Side-chain requirements of an antibody Fv modelled against a bacterial ribosome-associated protein

A phenylalanine on a strand of the target, a ribosome-associated protein from the Terrabacteria group, touches both chains of the starting antibody Fv. The surrounding site mixes hydrophobic and acidic side chains. Every structure described here, and every gain, loss or neutral effect, is a computational estimate rather than a measurement.

Target sequence: MTETNAPDAQPLPIRDESIRLGQALKLASLVDDGAMARDVVTDGLVTVNGAVETRRGAQLHDGDVVEFAGEAFVVQAEQA

Starting Fv: VH: QVQLVQSGAEVKKPGSSVKVSCKASGYTFTGYFMHWVRQAPGQGLEWMGIIDAGPDFRYYNQRFKGRVTITADESTSTAYMELSSLRSEDTAVYYCARAYGGSLILAYWGQGTLVTVSS VL: DIVMTQTPLSLSVTPGQPASISCRSSQSLLNIFELRSLHWYLQKPGQSPQLLIYKVSNRFSGVPDRFSGSGSGTDFTLKISRVEAEDVGVYYCMQVRVSSSTFGQGTKLEIK

Here is the predicted structure of the unmutated complex.
């Protein structure tokens, strides 16, 4: 059994209750801009909670896990 | 143990193309990202691009203006970097490097391949 | 592209003495993956680069504890607490993004 490249999800703090997937990718600095976010999402390269998500406008909430390019983050929404 | 063994040195003429190979062993090839980096004689390191050895994911340094194509052959556990429209300033040692712990840490490096571009 | 600027470009150190190498980024590296994308490499004479420090401050496997990394924002530092003869080579900082990665110009370390 060889070494595997499994990512640890990093916390992504957000100010609001939710964030759009494309905005989250940019905020995390996994993509450079909105055009890259659209391309990687529509090409099926991004998963949310283990399922491929093709809509960059998909809303993410506290605890949602996003994976792209071998890296992962988990949304941390502010709690009142 | 992870090993990356690259193809031998090449001498090329301006305007031609070169394809450098990087044969991987000691790990599951499709589970890891591969980067390519070059180093001109007496100079620093320059990143060229990244590929996921599995799905259709790759990105290239825009400074190459589409002259770089990075590919992978799962059946032979081999990554390739092709640089077209060669110029004298493309003379460099070309390295492959496998990612560690994700896609962003270049931990394991090949031995390098010298490509010389001269008329 | 993010430009990484190293100082000094050359460093001559008496064995047993400390060394410090600075790396400055043209953009603040504060987002969750930006700090995790700053790494240090050593290229010994005639060899391929080798990873020393990843994600600002983590030593890679087999790297002696005399090497340490620190920093945030735009300023990052590699320190060698006691330089040894085997530490000779060129040190590079690197920032890595999926779409774009850049190295500093390198710092040549020599023994005097």
């Amino acid at each position: 059994m060889t070494e595997t490249n499994a990512p640890d999800a990093q916390p992504l703090p957000i100010r609001d209750e939710s964030i759009r997937l494309g905005q989250a990718l940019k905020l995390a600095s996994l993509v450079d801009d909105g055009a890259m976010a659209r391309d990687v999402v529509t090409d099926g390269l991004v998963t949310v909670n283990g399922a491929v998500e093709t809509r960059r406008g998909a809303q993410l909430h506290d605890g949602d896990v996003v994976e792209f390019a071998g890296e992962a983050f988990v949304v941390q929404a502010e709690q009142a | 143990q992870v090993q990356l063994v690259q193809s031998g040195a090449e001498v090329k003429k301006p305007g031609s193309s070169v394809k450098v190979s990087c044969k991987a062993s000691g790990y599951t090839f499709t589970g890891y990202f591969m980067h390519w980096v070059r180093q001109a004689p007496g100079q620093g390191l320059e990143w060229m691009g990244i590929i996921d050895a599995g799905p259709d994911f790759r990105y290239y340094n825009q400074r190459f203006k589409g002259r770089v194509t990075i590919t992978a052959d799962e059946s032979t556990s081999t990554a390739y970097m092709e640089l077209s429209s060669l110029r004298s300033e493309d003379t460099a040692v070309y390295y492959c490097a496998r990612a560690y712990g994700g896609s962003l840490i270049l931990a394991y490096w090949g031995q390098g391949t010298l490509v010389t571009v001269s008329s | 592209d993010i430009v990484m600027t190293q100082t000094p470009l050359s460093l001559s150190v008496t064995p047993g003495q400390p060394a410090s190498i600075s790396c400055r980024s043209s953009q603040s590296l504060l987002n969750i993956f930006e700090l995790r994308s700053l790494h240090w490499y050593l290229q010994k004479p005639g060899q391929s680069p080798q990873l020393l420090i990843y994600k600002v401050s983590n030593r890679f496997s087999g790297v002696p504890d005399r090497f340490s990394g620190s920093g945030s924002g735009t300023d990052f530092t590699l320190k060698i607490s006691r330089v040894e003869a085997e530490d000779v080579g060129v040190y590079y900082c690197m920032q890595v993004r999926v779409s774009s990665s850049t190295f500093g110009q390198g710092t040549k370390l020599e023994i005097k």

Numbering runs sequentially along each chain, without an antibody scheme. Each variant is built on and compared with the baseline, the best design up to that point.

(1) Heavy-chain Phe57 in CDR-H2, which rests against target Leu45, Phe68 and Ala69, is changed to Gly. In this variant, the predicted interaction is weakened, and Phe stays. Glycine makes no lasting contact, and a new hydrogen bond from light-chain Asn31 to the target Leu27 backbone apparently cannot replace the lost hydrophobic packing.

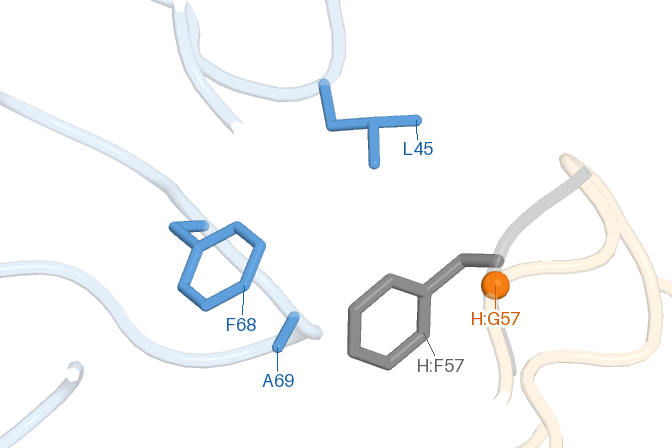
Heavy-chain Phe57 to Gly, with the old side chain gray, the new residue orange, and target Leu45, Phe68 and Ala69 blue. These views use one predicted model apiece and draw its polar contacts as dashes; the text counts only contacts that most of the models share.

(2) Heavy-chain Tyr32 to Arg replaces a CDR-H1 ring lying against target Glu3 and Asn5. The variant looks like a better binder in the model and becomes the baseline. Arginine only grazes target Gly70, while heavy-chain Pro55 gains contact with target Leu45 and heavy-chain Arg98 loses its salt bridge to target Glu3. These contacts do not clearly explain the gain.

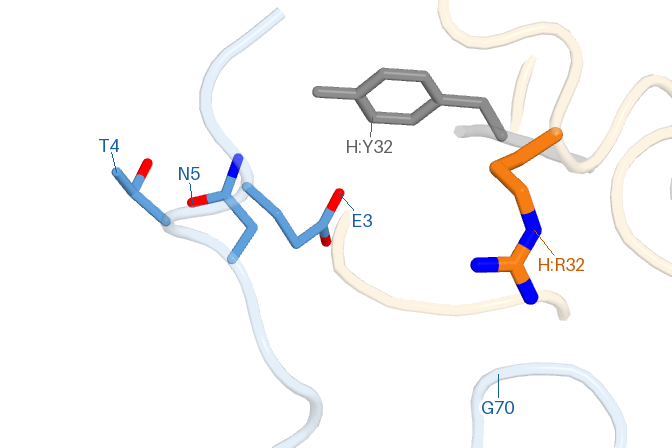
Heavy-chain Tyr32 to Arg, with target Glu3, Thr4, Asn5 and Gly70.

(3) Heavy-chain Thr30 to Ala alters a CDR-H1 residue with no stable target contact. Computationally, the variant binds comparably to the baseline, which is retained. Alanine also stays clear of the target, probably explaining the indifference.

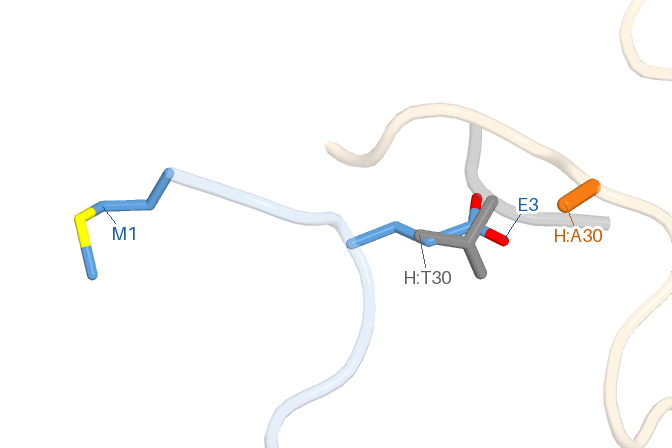
Heavy-chain Thr30 to Ala, with target Met1 and Glu3.

(4) Light-chain Glu34 to Asn removes a CDR-L1 charge resting on target Ser29. With this change, the baseline is expected to be matched as a binder, and Glu stays. Asparagine makes no persistent contact, and light-chain Ile32 leaves target Leu12 and Ala28, suggesting that these contacts contribute little.

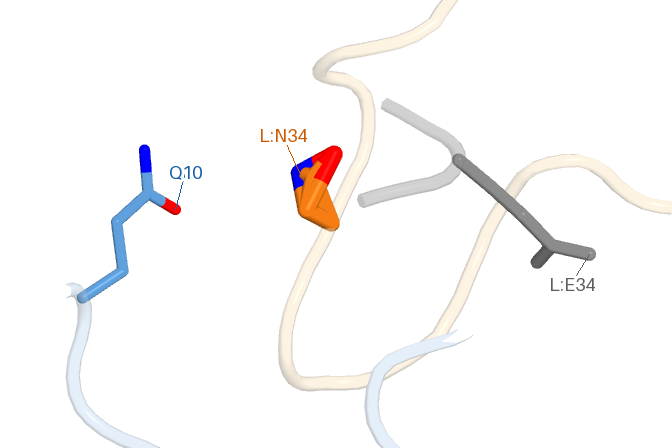
Light-chain Glu34 to Asn, with target Gln10 and the old binder superimposed on the new pose.

(5) Light-chain Ile32 to Ala shortens the side chain touching target Leu12 and Ala28. By prediction, the Fv may well bind just as before, and the change is not kept. Alanine loses these contacts, but the pose shifts and light-chain Phe33 trades target Leu30 for Pro11 and Leu12, perhaps compensating.

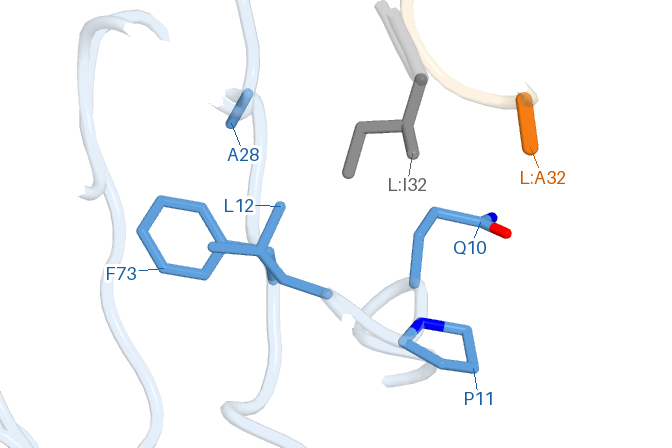
Light-chain Ile32 to Ala, with target Gln10, Pro11, Leu12, Ala28 and Phe73.

(6) Heavy-chain Pro55 to Tyr accompanies light-chain Ile32 to Pro, Ser37 to Gln and Val98 to Pro. Beforehand, the proline touches target Leu45, the isoleucine target Leu12 and Ala28, and the valine target Phe68 and Ala69; the serine has no stable partner. The model suggests that the combination greatly hinders recognition, and it is discarded. In a shifted pose, light-chain Gln37 hydrogen-bonds to target Glu71 and light-chain Pro98 meets target Met36 and Phe68. However, heavy-chain Tyr55 misses the target, and heavy-chain Ser103 loses hydrogen bonds to target Ala69 and Glu71. The new prolines may distort their loops, but no single change can be blamed.

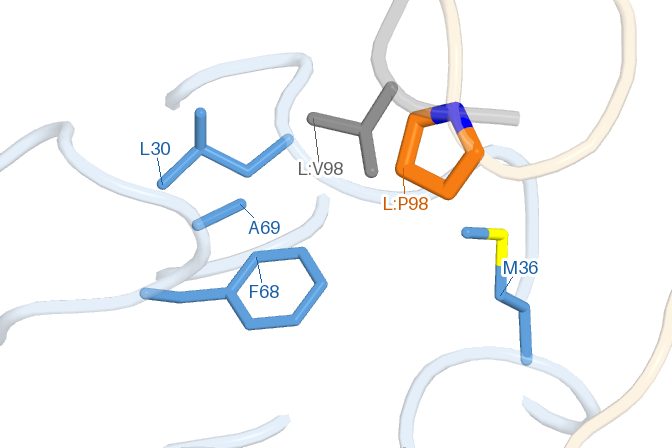
Light-chain Val98 to Pro, with target Leu30, Met36, Phe68 and Ala69.

(7) Heavy-chain Tyr27 to Thr, Phe33 to Leu and Phe57 to His join light-chain Phe33 to Ile. The original heavy-chain rings collectively cover target Met1, Leu45, Ala69 and Gly70, while the light-chain ring nestles among target Gln10, Ala28, Leu30, Glu71 and Phe73. In this variant, the predicted interaction is greatly weakened, and the baseline stands. No reliable pose emerges, so the loss of broad aromatic packing is only a plausible cause.

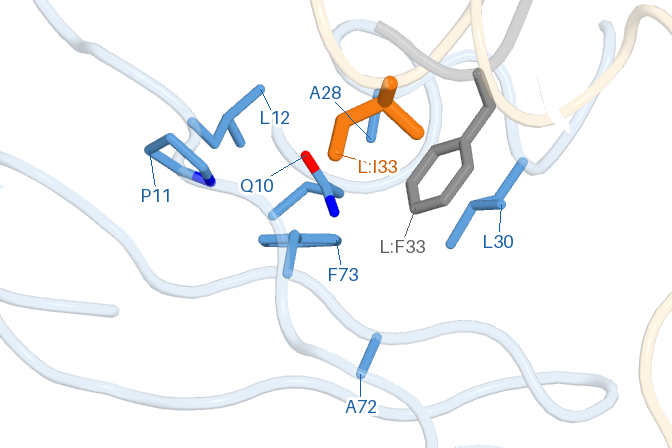
Light-chain Phe33 to Ile, with target residues including Gln10, Ala28, Leu30 and Phe73.

(8) Heavy-chain Tyr27 to Phe and Pro55 to Ala alter residues touching target Met1 and Leu45, respectively. Alongside them, light-chain Arg97 to Gln replaces the salt-bridge partner of target Asp32, and light-chain Val98 to Phe enlarges the residue against target Phe68 and Ala69. The variant looks like a far worse binder in the model and is dropped. Its placement is uncertain; lost charge pairing and crowding at CDR-L3 are possible causes that cannot be separated.

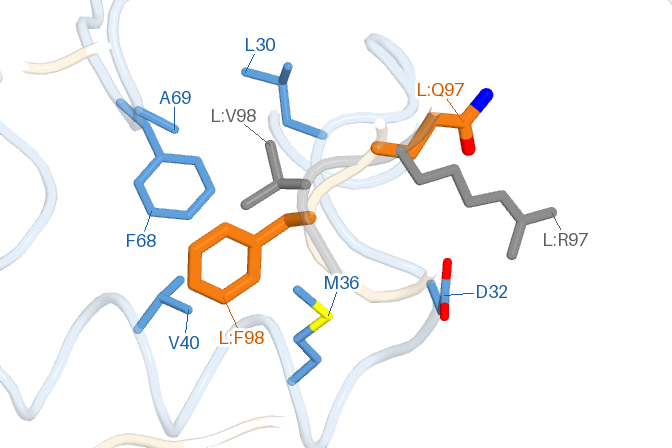
Light-chain Val98 to Phe and Arg97 to Gln, with target residues including Asp32, Met36, Phe68 and Ala69.

(9) Heavy-chain Phe33 to Met replaces the CDR-H1 ring over target Ala69 and Gly70. Computationally, the variant binds very unfavorably compared with the baseline, so Phe stays. Methionine reaches only target Ala69, although heavy-chain Arg98 regains its salt bridge to target Glu3. A flat, rigid ring probably covers this loop of small residues better than a flexible chain does.

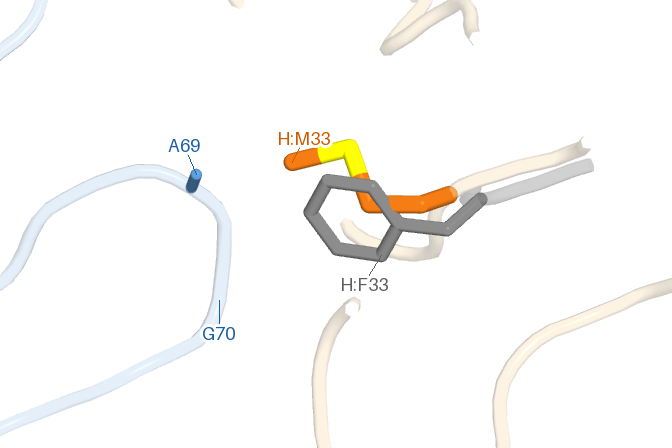
Heavy-chain Phe33 to Met, with target Ala69 and Gly70.

(10) Heavy-chain Asp52 to Tyr, Pro55 to Lys, Asp56 to Gly and Gly102 to Thr are made together. Neither aspartate has a stable target contact, the proline touches target Leu45, and the glycine brushes target Gly70 and Glu71. With these changes, the baseline is expected to be outperformed, and all are carried forward. The pose shifts, gathering heavy-chain Phe33, Tyr52 and Lys55 around target Leu45. Heavy-chain Thr102 forms a backbone-to-backbone hydrogen bond with target Gly70, while heavy-chain Ser103 loses bonds to target Ala69 and Glu71. Better burial of the leucine and less negative charge near target Asp43 may both help, though neither is isolated.

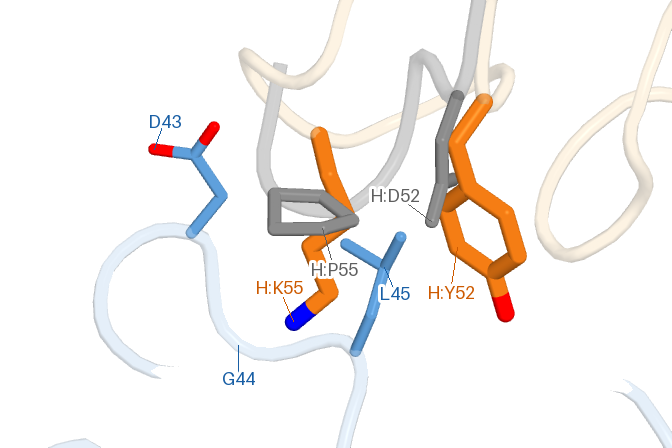
Heavy-chain Pro55 to Lys and Asp52 to Tyr, with target Asp43, Gly44 and Leu45 and the old binder superimposed on the new pose.

(11) Heavy-chain Tyr52 to Ile replaces the new ring on target Leu45. By prediction, the Fv may well bind far less avidly, and Tyr is retained. Isoleucine still touches the leucine, but heavy-chain Phe33 and Lys55 no longer do. New hydrogen bonds to target Asp39 and Asp43 seem a poor exchange for that hydrophobic cluster.

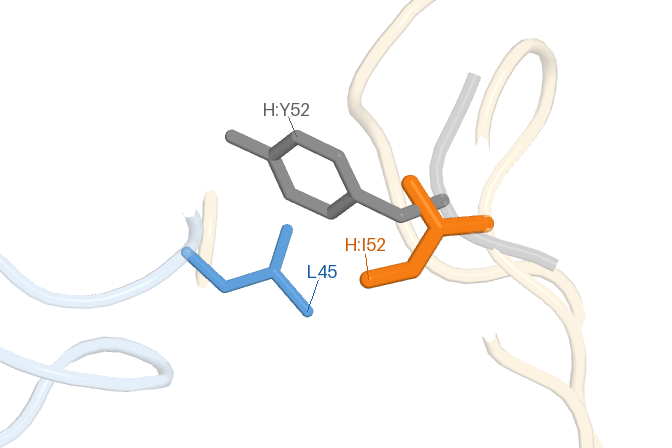
Heavy-chain Tyr52 to Ile, with target Leu45.

(12) Heavy-chain Tyr100 to Arg alters a CDR-H3 residue that lies on target Glu3 and hydrogen-bonds to the backbone of target Thr2 and Glu3. The model suggests that recognition is unaffected, and the baseline stands. Arginine finds no lasting partner despite its complementary charge, so the tyrosine's hold on this possibly mobile terminus appears dispensable.

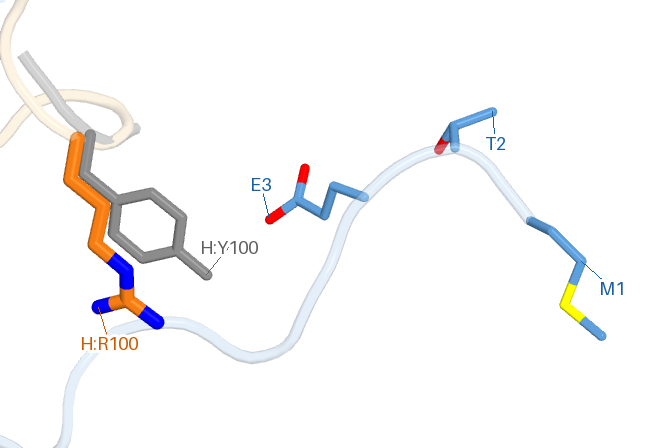
Heavy-chain Tyr100 to Arg, with target Met1, Thr2 and Glu3.

(13) Heavy-chain Arg32 to Tyr restores the starting residue in place of an arginine now salt-bridged to target Glu3. In this variant, the predicted interaction is strengthened, making it the baseline. Tyrosine only skims that glutamate, while light-chain Asn31 gains a hydrogen bond to target Ser29. Local contacts do not explain the reversal from variant 2; the preference probably depends on the changes adopted in variant 10.

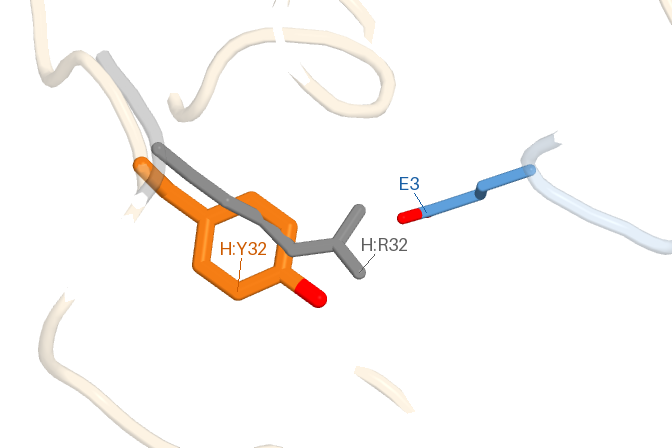
Heavy-chain Arg32 to Tyr, with target Glu3.

(14) Heavy-chain Tyr52 to Trp enlarges the ring against target Leu45. The variant looks like a worse binder in the model and is not adopted. Tryptophan keeps the same contact, leaving no obvious explanation. Together with the isoleucine result, this suggests that both shape and size matter here.

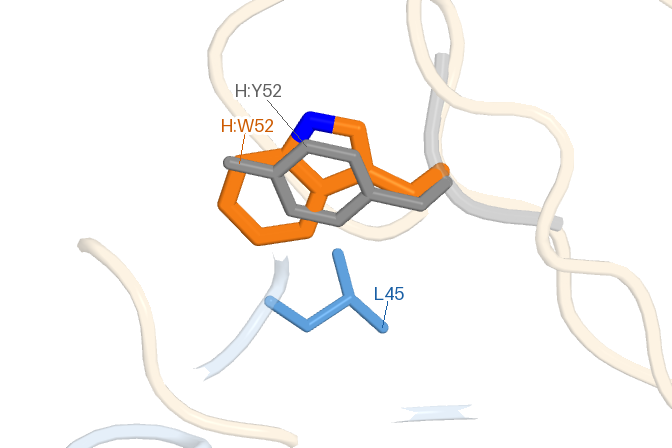
Heavy-chain Tyr52 to Trp, with target Leu45.

(15) Light-chain Arg97 to Tyr replaces a residue that salt-bridges to target Asp32 and hydrogen-bonds to the target Ser29 backbone. Computationally, the variant binds unfavorably compared with the baseline, so Arg stays. Tyrosine leans on the aspartate and bonds to its backbone, but a neutral ring probably cannot make up for the charge pair.

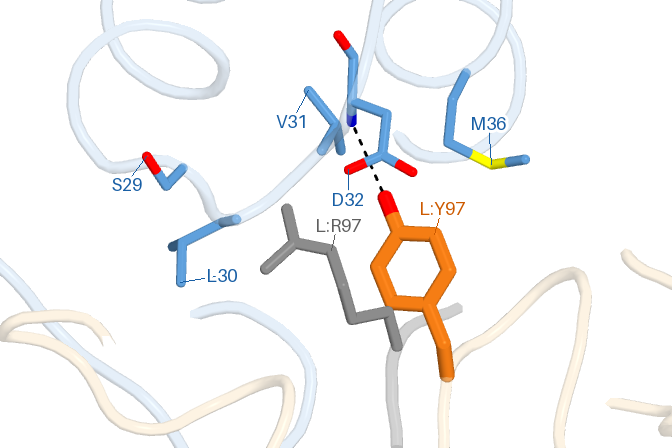
Light-chain Arg97 to Tyr, with target Ser29, Leu30, Val31, Asp32 and Met36.

(16) Light-chain Ser100 to Lys adds charge at a CDR-L3 position in glancing contact with target Asp32. With this change, the baseline is expected to be matched, and Ser remains. Lysine forms no stable contact, suggesting that a nearby opposite charge is not enough by itself.

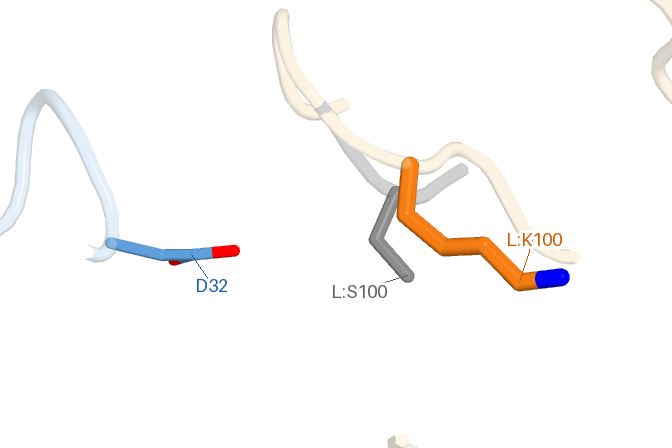
Light-chain Ser100 to Lys, with target Asp32.

The best design is variant 13, which has a confidently modelled interface and is predicted to bind far better than the starting Fv. Its net changes are heavy-chain Asp52 to Tyr, Pro55 to Lys, Asp56 to Gly and Gly102 to Thr.

Final Fv: VH: QVQLVQSGAEVKKPGSSVKVSCKASGYTFTGYFMHWVRQAPGQGLEWMGIIYAGKGFRYYNQRFKGRVTITADESTSTAYMELSSLRSEDTAVYYCARAYGTSLILAYWGQGTLVTVSS VL: DIVMTQTPLSLSVTPGQPASISCRSSQSLLNIFELRSLHWYLQKPGQSPQLLIYKVSNRFSGVPDRFSGSGSGTDFTLKISRVEAEDVGVYYCMQVRVSSSTFGQGTKLEIK

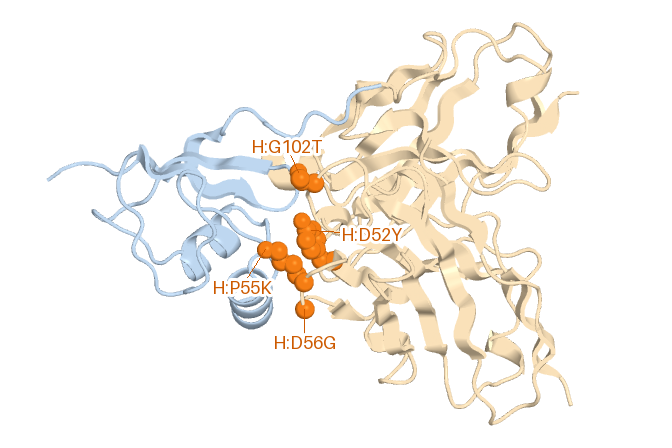
The whole final complex, with the target pale blue, the binder pale orange and side chains differing from the start as orange spheres.

The predictions favor aromatic packing around target Leu45: Phe at heavy-chain positions 33 and 57, and Tyr at heavy-chain 52. They also favor Arg at light-chain 97, paired with target Asp32, and, in this setting, Tyr at heavy-chain 32. Heavy-chain Lys55, Gly56 and Thr102 are supported only as part of a group. Light-chain Phe33 and Val98 cover hydrophobic surface at target Phe73 and Phe68, respectively, although neither is varied alone. Heavy-chain positions 30 and 100 and light-chain positions 32, 34 and 100 tolerate the changes tried. The models argue against replacing the central rings with flexible, branched or minimal residues, enlarging heavy-chain Tyr52, or giving up the light-chain salt bridge to target Asp32.